The target is a STAS domain-containing protein from Desulfovibrionaceae.

Target sequence: MELTRLEQGGKPIYAVAGKCTVEHAATLRQSLLKAVSEQNVLTLDVSGVEEADITFLQLLLATALTLEQNGGSLRRHGTISPAALAAARVSGFARTPKLANFFSDED

Starting nanobody, numbered sequentially along the chain: EVQLVESGGGVVQPGGSLRLSCAASGFILSDHTSYWYRQAAGIERELIASISPKADPLYVKSVKGRFTISRDNSENTMYLQMNSLRAEDTGLYYCATLIREPGSGRGRKHWGQGTLVTVSS

Structure prediction before any mutation:
């Protein structure tokens, strides 16, 4: 699992890649906390997620809530990988109010 | 069989340019998110650029404005144009593509063998 700060025309976009499962949750959590400290509007690219479980969705939800408390938001760039989409559908977290836009086809 | 083959690496002076190629076979490159990674000596492989089917390319800050990722769909090939090269750009450059495993909801990243770029005066 890795989280990399990328840019598109000066706009930061954080790419999540690899195995976003419970075994890697501590590392992903620390990386997301750092990203939140750097950005009030945090944009994630989840197209590189190879594996995901409910822990990934829990961390996304926690990230969205933290940003919202500070007046910001969590956004998505690009497509959702098959693994991330499957985890979102199985967990039901994609239908929560805080994550509905993140998993929608709107960008 | 899925294969990725990098080429175009070499030795270049600071300020110079190189164009790397990543030729893909066994799948349609433009249907997948593809990446360029680099690995300097003693450092783990790092993502430097990505291109997805429906979004503009993304770059790390250290290469933004100097590197450009692109695709030629008729040649099933991805490119990395590297301009204004610096000594810190020296390393092995890898392409990778995330491809869905058959019969699974998982993706697996497929890697090329790497091509060496050396920037030295």

Every structure here is predicted, and every verdict on binding is computed from those models rather than measured.

## Trial 1: G107M

G107M, in CDR3, gives a large predicted gain and becomes the parent sequence. Methionine keeps glycine's backbone hydrogen bond with target Glu50 and adds a side chain that rests against target Glu50 and Pro82. That packing probably outweighs two hydrogen bonds lost elsewhere, from binder Tyr37 to target Glu2 and binder Gly105 to target Ala83.

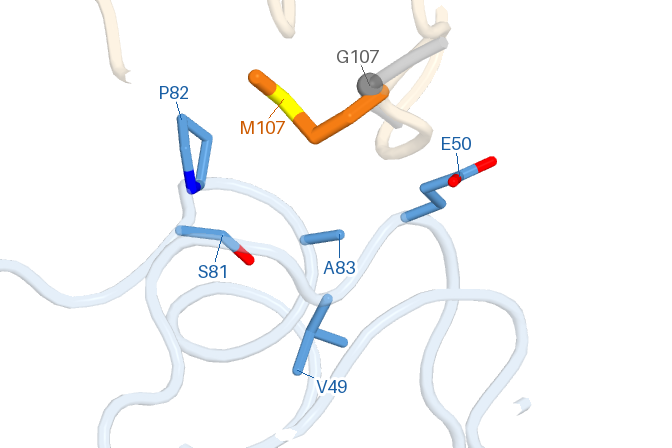
G107M beside target Glu50 and Pro82, with the old residue gray, the new side chain orange and target residues blue. Throughout, dashed lines are the polar contacts of just the one model drawn; only those that persist from model to model count as bonds in the text.

## Trial 2: L58K, R106K, M107G

Combining L58K in CDR2 with R106K and M107G in CDR3 puts the design far behind in the prediction. The nanobody cannot be placed reliably, so there are no new contacts to read. Removing the methionine undoes the previous gain, and lysine may fit poorly where binder Leu58 meets target Leu6 and Ile13, but the effects cannot be separated.

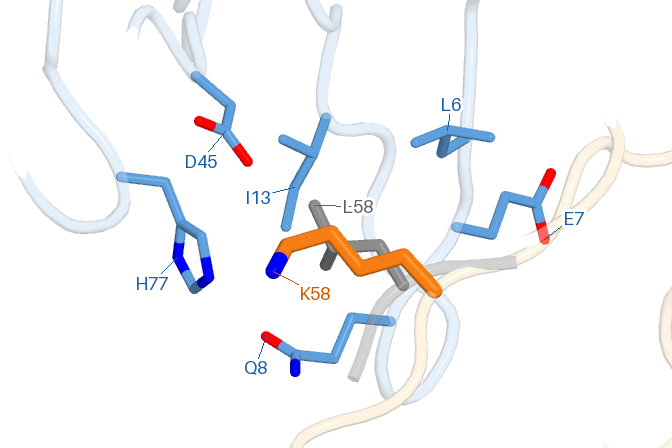
L58K with target Leu6, Gln8, Ile13 and His77.

## Trial 3: A55T, L58I, G105L

A55T, L58I and G105L leave the prediction about level, and the parent sequence stays. Binder Thr55 settles against target His77, and binder Leu105 reaches target Ala86. Isoleucine at 58 keeps most of leucine's partners, exchanging target Asp45 for Glu7, which suggests that a similar hydrophobic side chain can serve.

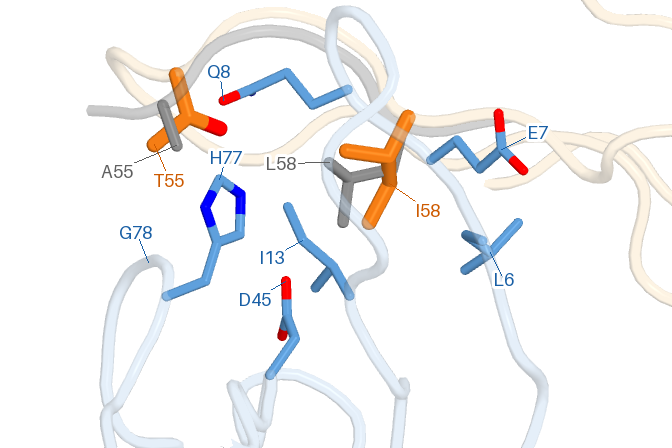
L58I and A55T near target Leu6, Ile13 and His77.

## Trial 4: L58T, Y59W, R106N

The prediction shows a loss for L58T, Y59W and R106N. Binder Trp59 preserves the backbone hydrogen bond with target Glu7, while binder Asn106 touches target Glu51 without arginine's salt bridge. Threonine at 58 still reaches target Leu6 and Ile13 but offers them less nonpolar surface, one possible source of the loss.

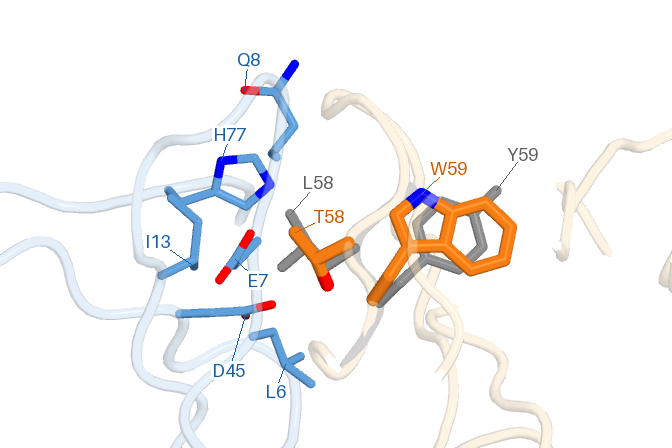
L58T and Y59W alongside target Leu6, Glu7, Gln8 and Ile13.

## Trial 5: G105P

G105P comes out ahead in the prediction and is carried forward. Where glycine only grazed target Ala83, proline restores the backbone hydrogen bond and leans on target Ala86. Its ring may also steady CDR3 against this helix.

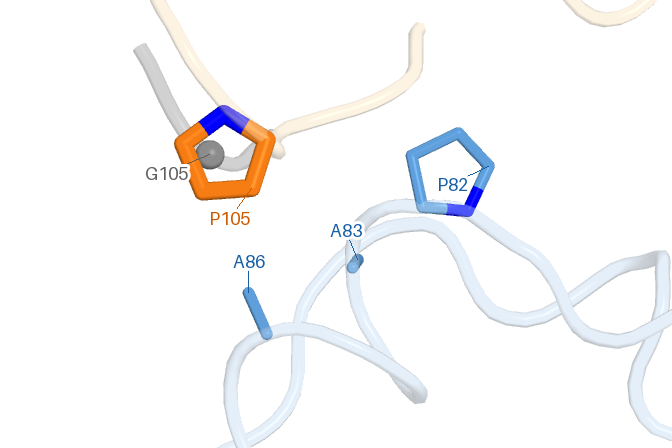
G105P with target Pro82, Ala83 and Ala86.

## Trial 6: S50F, D56L, M107T

Together, S50F, D56L and M107T bring a large predicted loss. Binder Phe50 reaches target Leu6, Ala15 and Asp45, and binder Leu56 meets target Gln8 as aspartate did. Threonine at 107 keeps the backbone bond and adds a hydrogen bond to target Val49, but stops packing against target Glu50. That lost packing could be the cost, as could either CDR2 replacement.

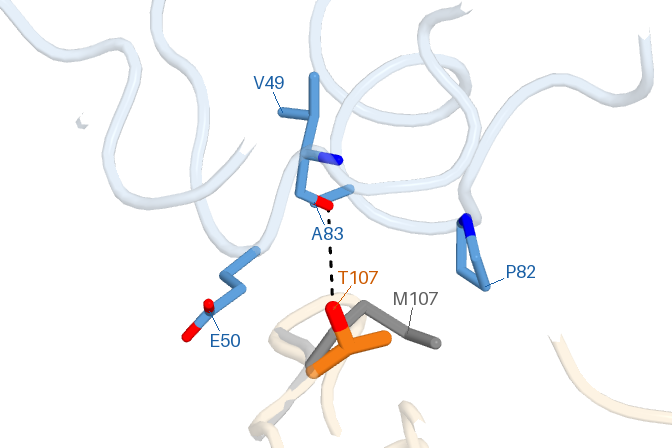
M107T beside target Val49, Glu50 and Pro82.

## Trial 7: T33L, Y59N, P105F

With T33L, Y59N and P105F, the prediction is essentially unchanged, and none is kept. Leu33 in CDR1 gains contact with target Ser47, and binder Phe105 covers target Pro82 as well as Ala86. The backbone bonds from binder positions 59 and 105 survive, which may explain the tolerance for such different side chains.

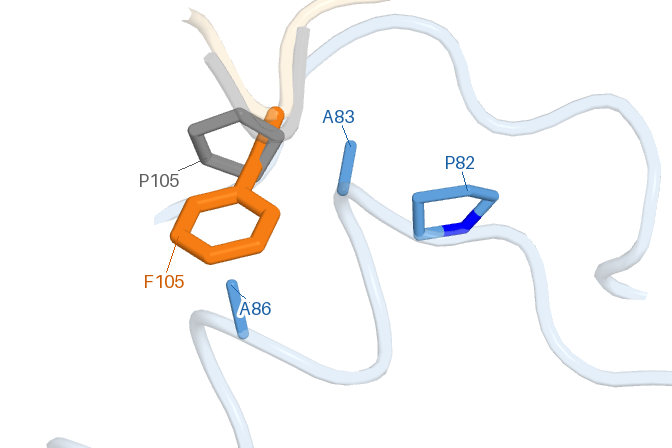
P105F near target Pro82, Ala83 and Ala86.

## Trial 8: S50M, P57H, R106D

S50M, P57H and R106D yield a predicted gain, and all three enter the parent sequence. Binder Met50 presses on target Leu6, which serine scarcely reached, while binder His57 remains peripheral. Binder Tyr37 regains its bond to target Glu2, and binder Pro105 picks up target Pro82. Aspartate at 106 sits near the like charge of target Glu51, normally a penalty, so the gain may come despite it.

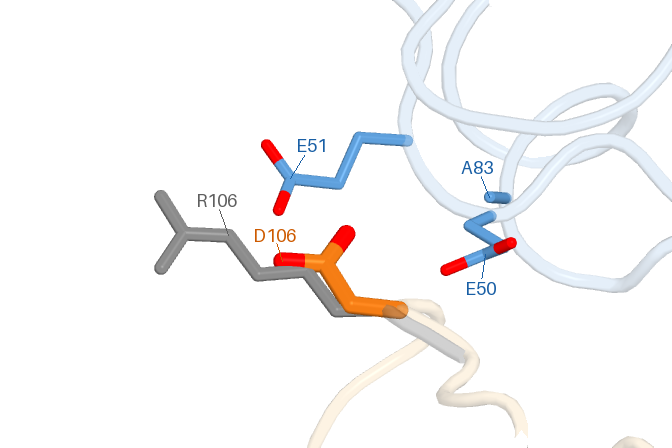
R106D with target Glu50, Glu51 and Ala83.

## Trial 9: L58T

On its own, L58T falls far behind in the prediction. Leucine spans target Leu6, Gln8, Ile13 and His77, whereas threonine now reaches only the first two, and binder Asp56 also slips off His77. The shorter, more polar side chain apparently covers this largely nonpolar patch poorly.

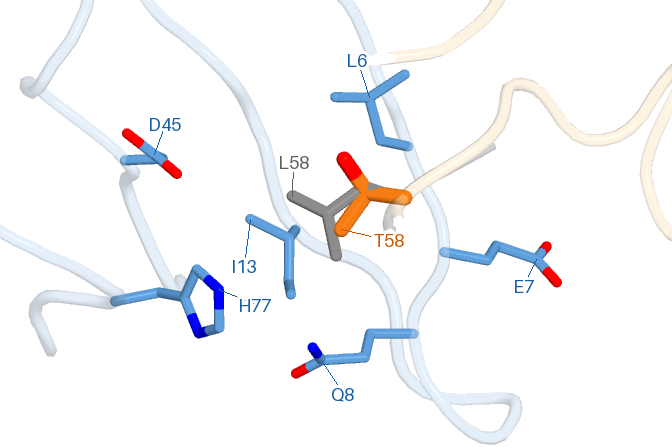
L58T among target Leu6, Gln8, Ile13 and His77.

## Trial 10: M50R

M50R makes no clear difference to the prediction, so methionine stays. Arginine gives up the packing against target Leu6 for a salt bridge with target Asp45 and a hydrogen bond to target Ser47. The nonpolar and polar arrangements seem to be worth about the same.

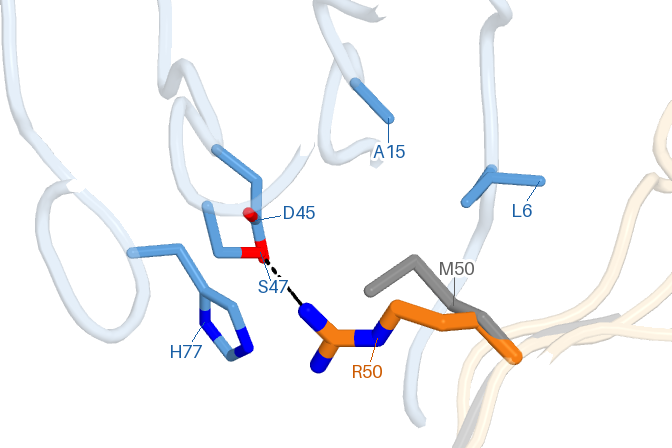
M50R beside target Leu6, Asp45 and Ser47.

## Trial 11: D56F, Y59F, R108K

The set D56F, Y59F and R108K produces a large predicted loss. Aspartate at 56 bonded to target Gln8 and lay against target His77, but phenylalanine hardly meets either. Binder Phe59 keeps its backbone bond. In CDR3, Lys108 makes no lasting contact, and neighbouring Lys109 loses its salt bridge to target Glu50, so either loop could be responsible.

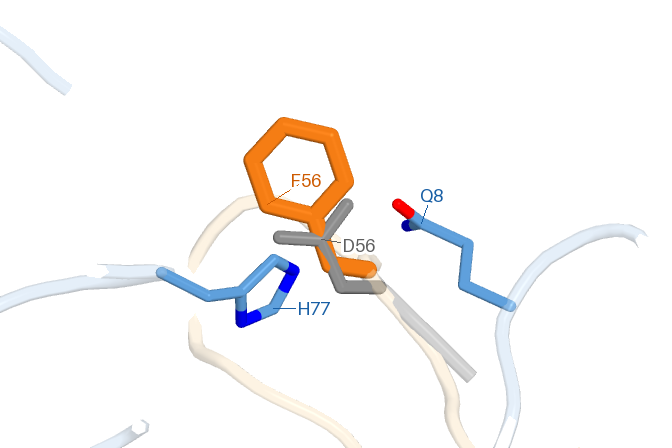
D56F with target Gln8 and His77.

## Trial 12: Y35S, Y59F, D106F

Y35S, Y59F and D106F land far behind the parent sequence in the prediction. Serine at 35 loses tyrosine's faint contact with target Gly48, and binder Phe106 meets target Glu51 without the charge repulsion. Binder Tyr37, Val60 and Pro105 each lose a contact too, hinting at a wider shift that cannot be assigned to one replacement.

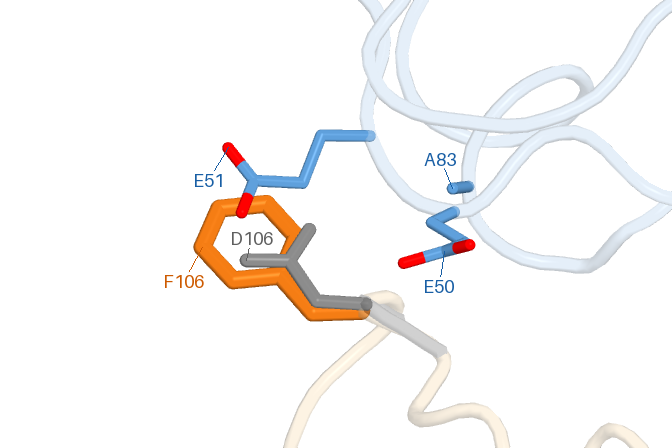
D106F near target Glu50, Glu51 and Ala83.

## Trial 13: L58N

L58N registers a predicted loss. Of leucine's four target partners, asparagine retains only Leu6, and the salt bridge from binder Lys64 to target Glu7 also goes. As with threonine, a polar residue here seems to loosen neighbouring contacts, though the contacts do not explain why asparagine costs less.

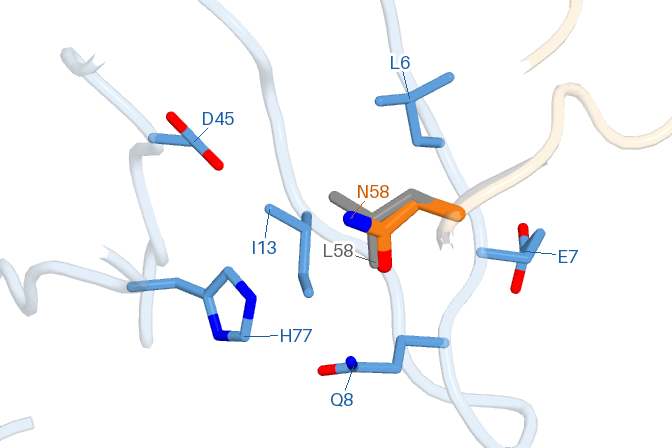
L58N with target Leu6, Glu7, Ile13 and His77.

## Trial 14: P105A

P105A roughly ties with the parent sequence in the prediction, and proline is retained. Alanine lets go of target Ala86 but holds both the contact with target Pro82 and the backbone bond to target Ala83. Neither the ring nor the Ala86 contact appears essential.

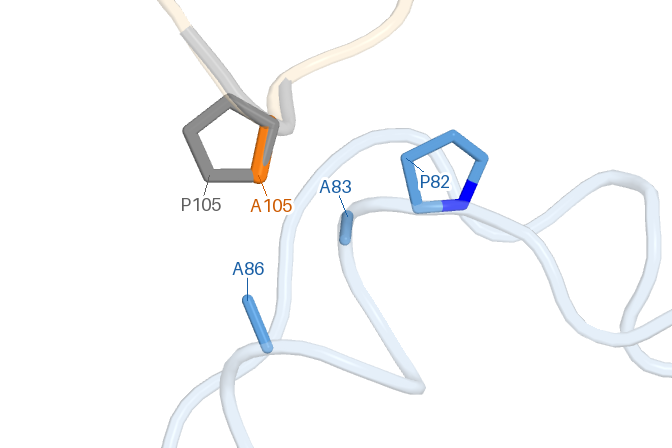
P105A beside target Pro82, Ala83 and Ala86.

## Trial 15: A55D, H57P, P105A

The prediction holds steady with A55D, H57P and P105A, which are not adopted. Binder Asp55 takes up contact with target His77 as binder Asp56 loses it, and alanine at 105 behaves as before. Proline at 57, like histidine, only brushes target Glu7 and Gln8, suggesting that this position contributes little.

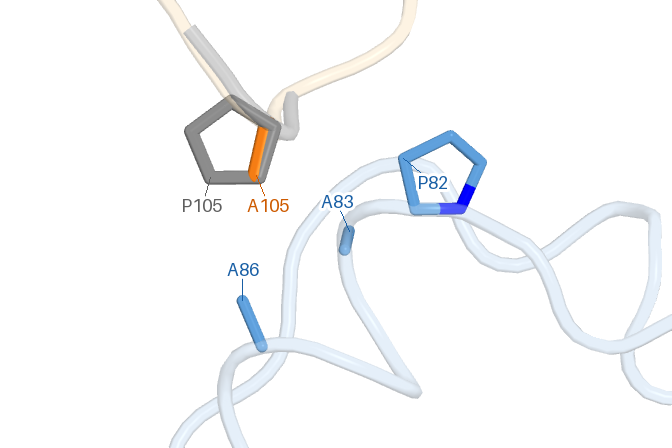
P105A with target Pro82, Ala83 and Ala86.

## Trial 16: R100M, D106N, M107H

R100M, D106N and M107H, all in CDR3, come out behind in the prediction. Methionine at 100 largely loses arginine's contact with target Pro82. Binder Asn106 removes the repulsion with target Glu51, and binder His107 keeps the same partners as methionine. The weaker contact at 100 is a plausible cause, although histidine may also fit less well.

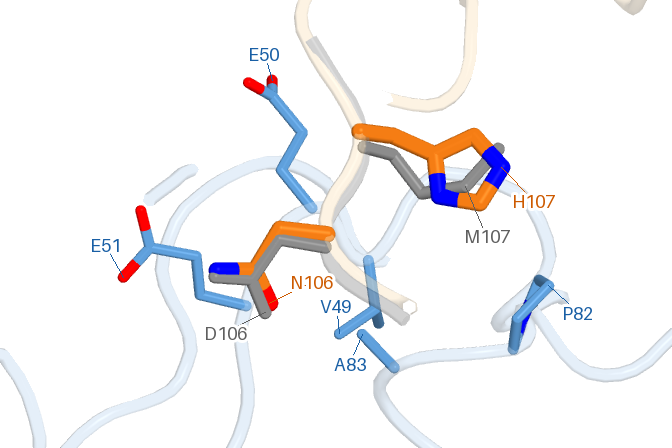
M107H and D106N near target Glu50, Glu51 and Pro82.

## The resulting design

The best design is that of trial 8, carrying S50M, P57H, G105P, R106D and G107M. It comes out far ahead of the start in the prediction, with a confidently modelled interface.

Final sequence: EVQLVESGGGVVQPGGSLRLSCAASGFILSDHTSYWYRQAAGIERELIAMISPKADHLYVKSVKGRFTISRDNSENTMYLQMNSLRAEDTGLYYCATLIREPGSPDMRKHWGQGTLVTVSS

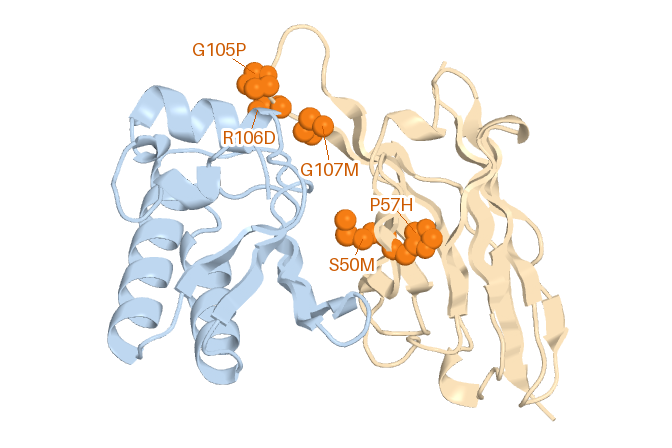
The whole final complex, with the target pale blue, the binder pale orange and side chains that differ from the start as orange spheres.

## What this target wants

The predictions favor two hydrophobic anchors on the binder. One is Leu58, spread across target Leu6, Gln8, Ile13 and His77, with isoleucine a likely alternative. The other is Met107, lying against target Glu50 and Pro82.

Backbone hydrogen bonds from binder positions 59, 105 and 107 engage target Glu7, Ala83 and Glu50, respectively. At 105, proline is favored over glycine and alanine does about as well, while binder position 50 accepts methionine or arginine. Combined replacements suggest, less firmly, keeping binder Tyr35, Asp56 and Arg100, along with the Lys109 salt bridge.

Above all, the predictions argue against small polar residues at 58 and glycine at 107. Large hydrophobic residues at 56 and phenylalanine at 59 also warrant caution, since they appear only in combinations that fall far behind.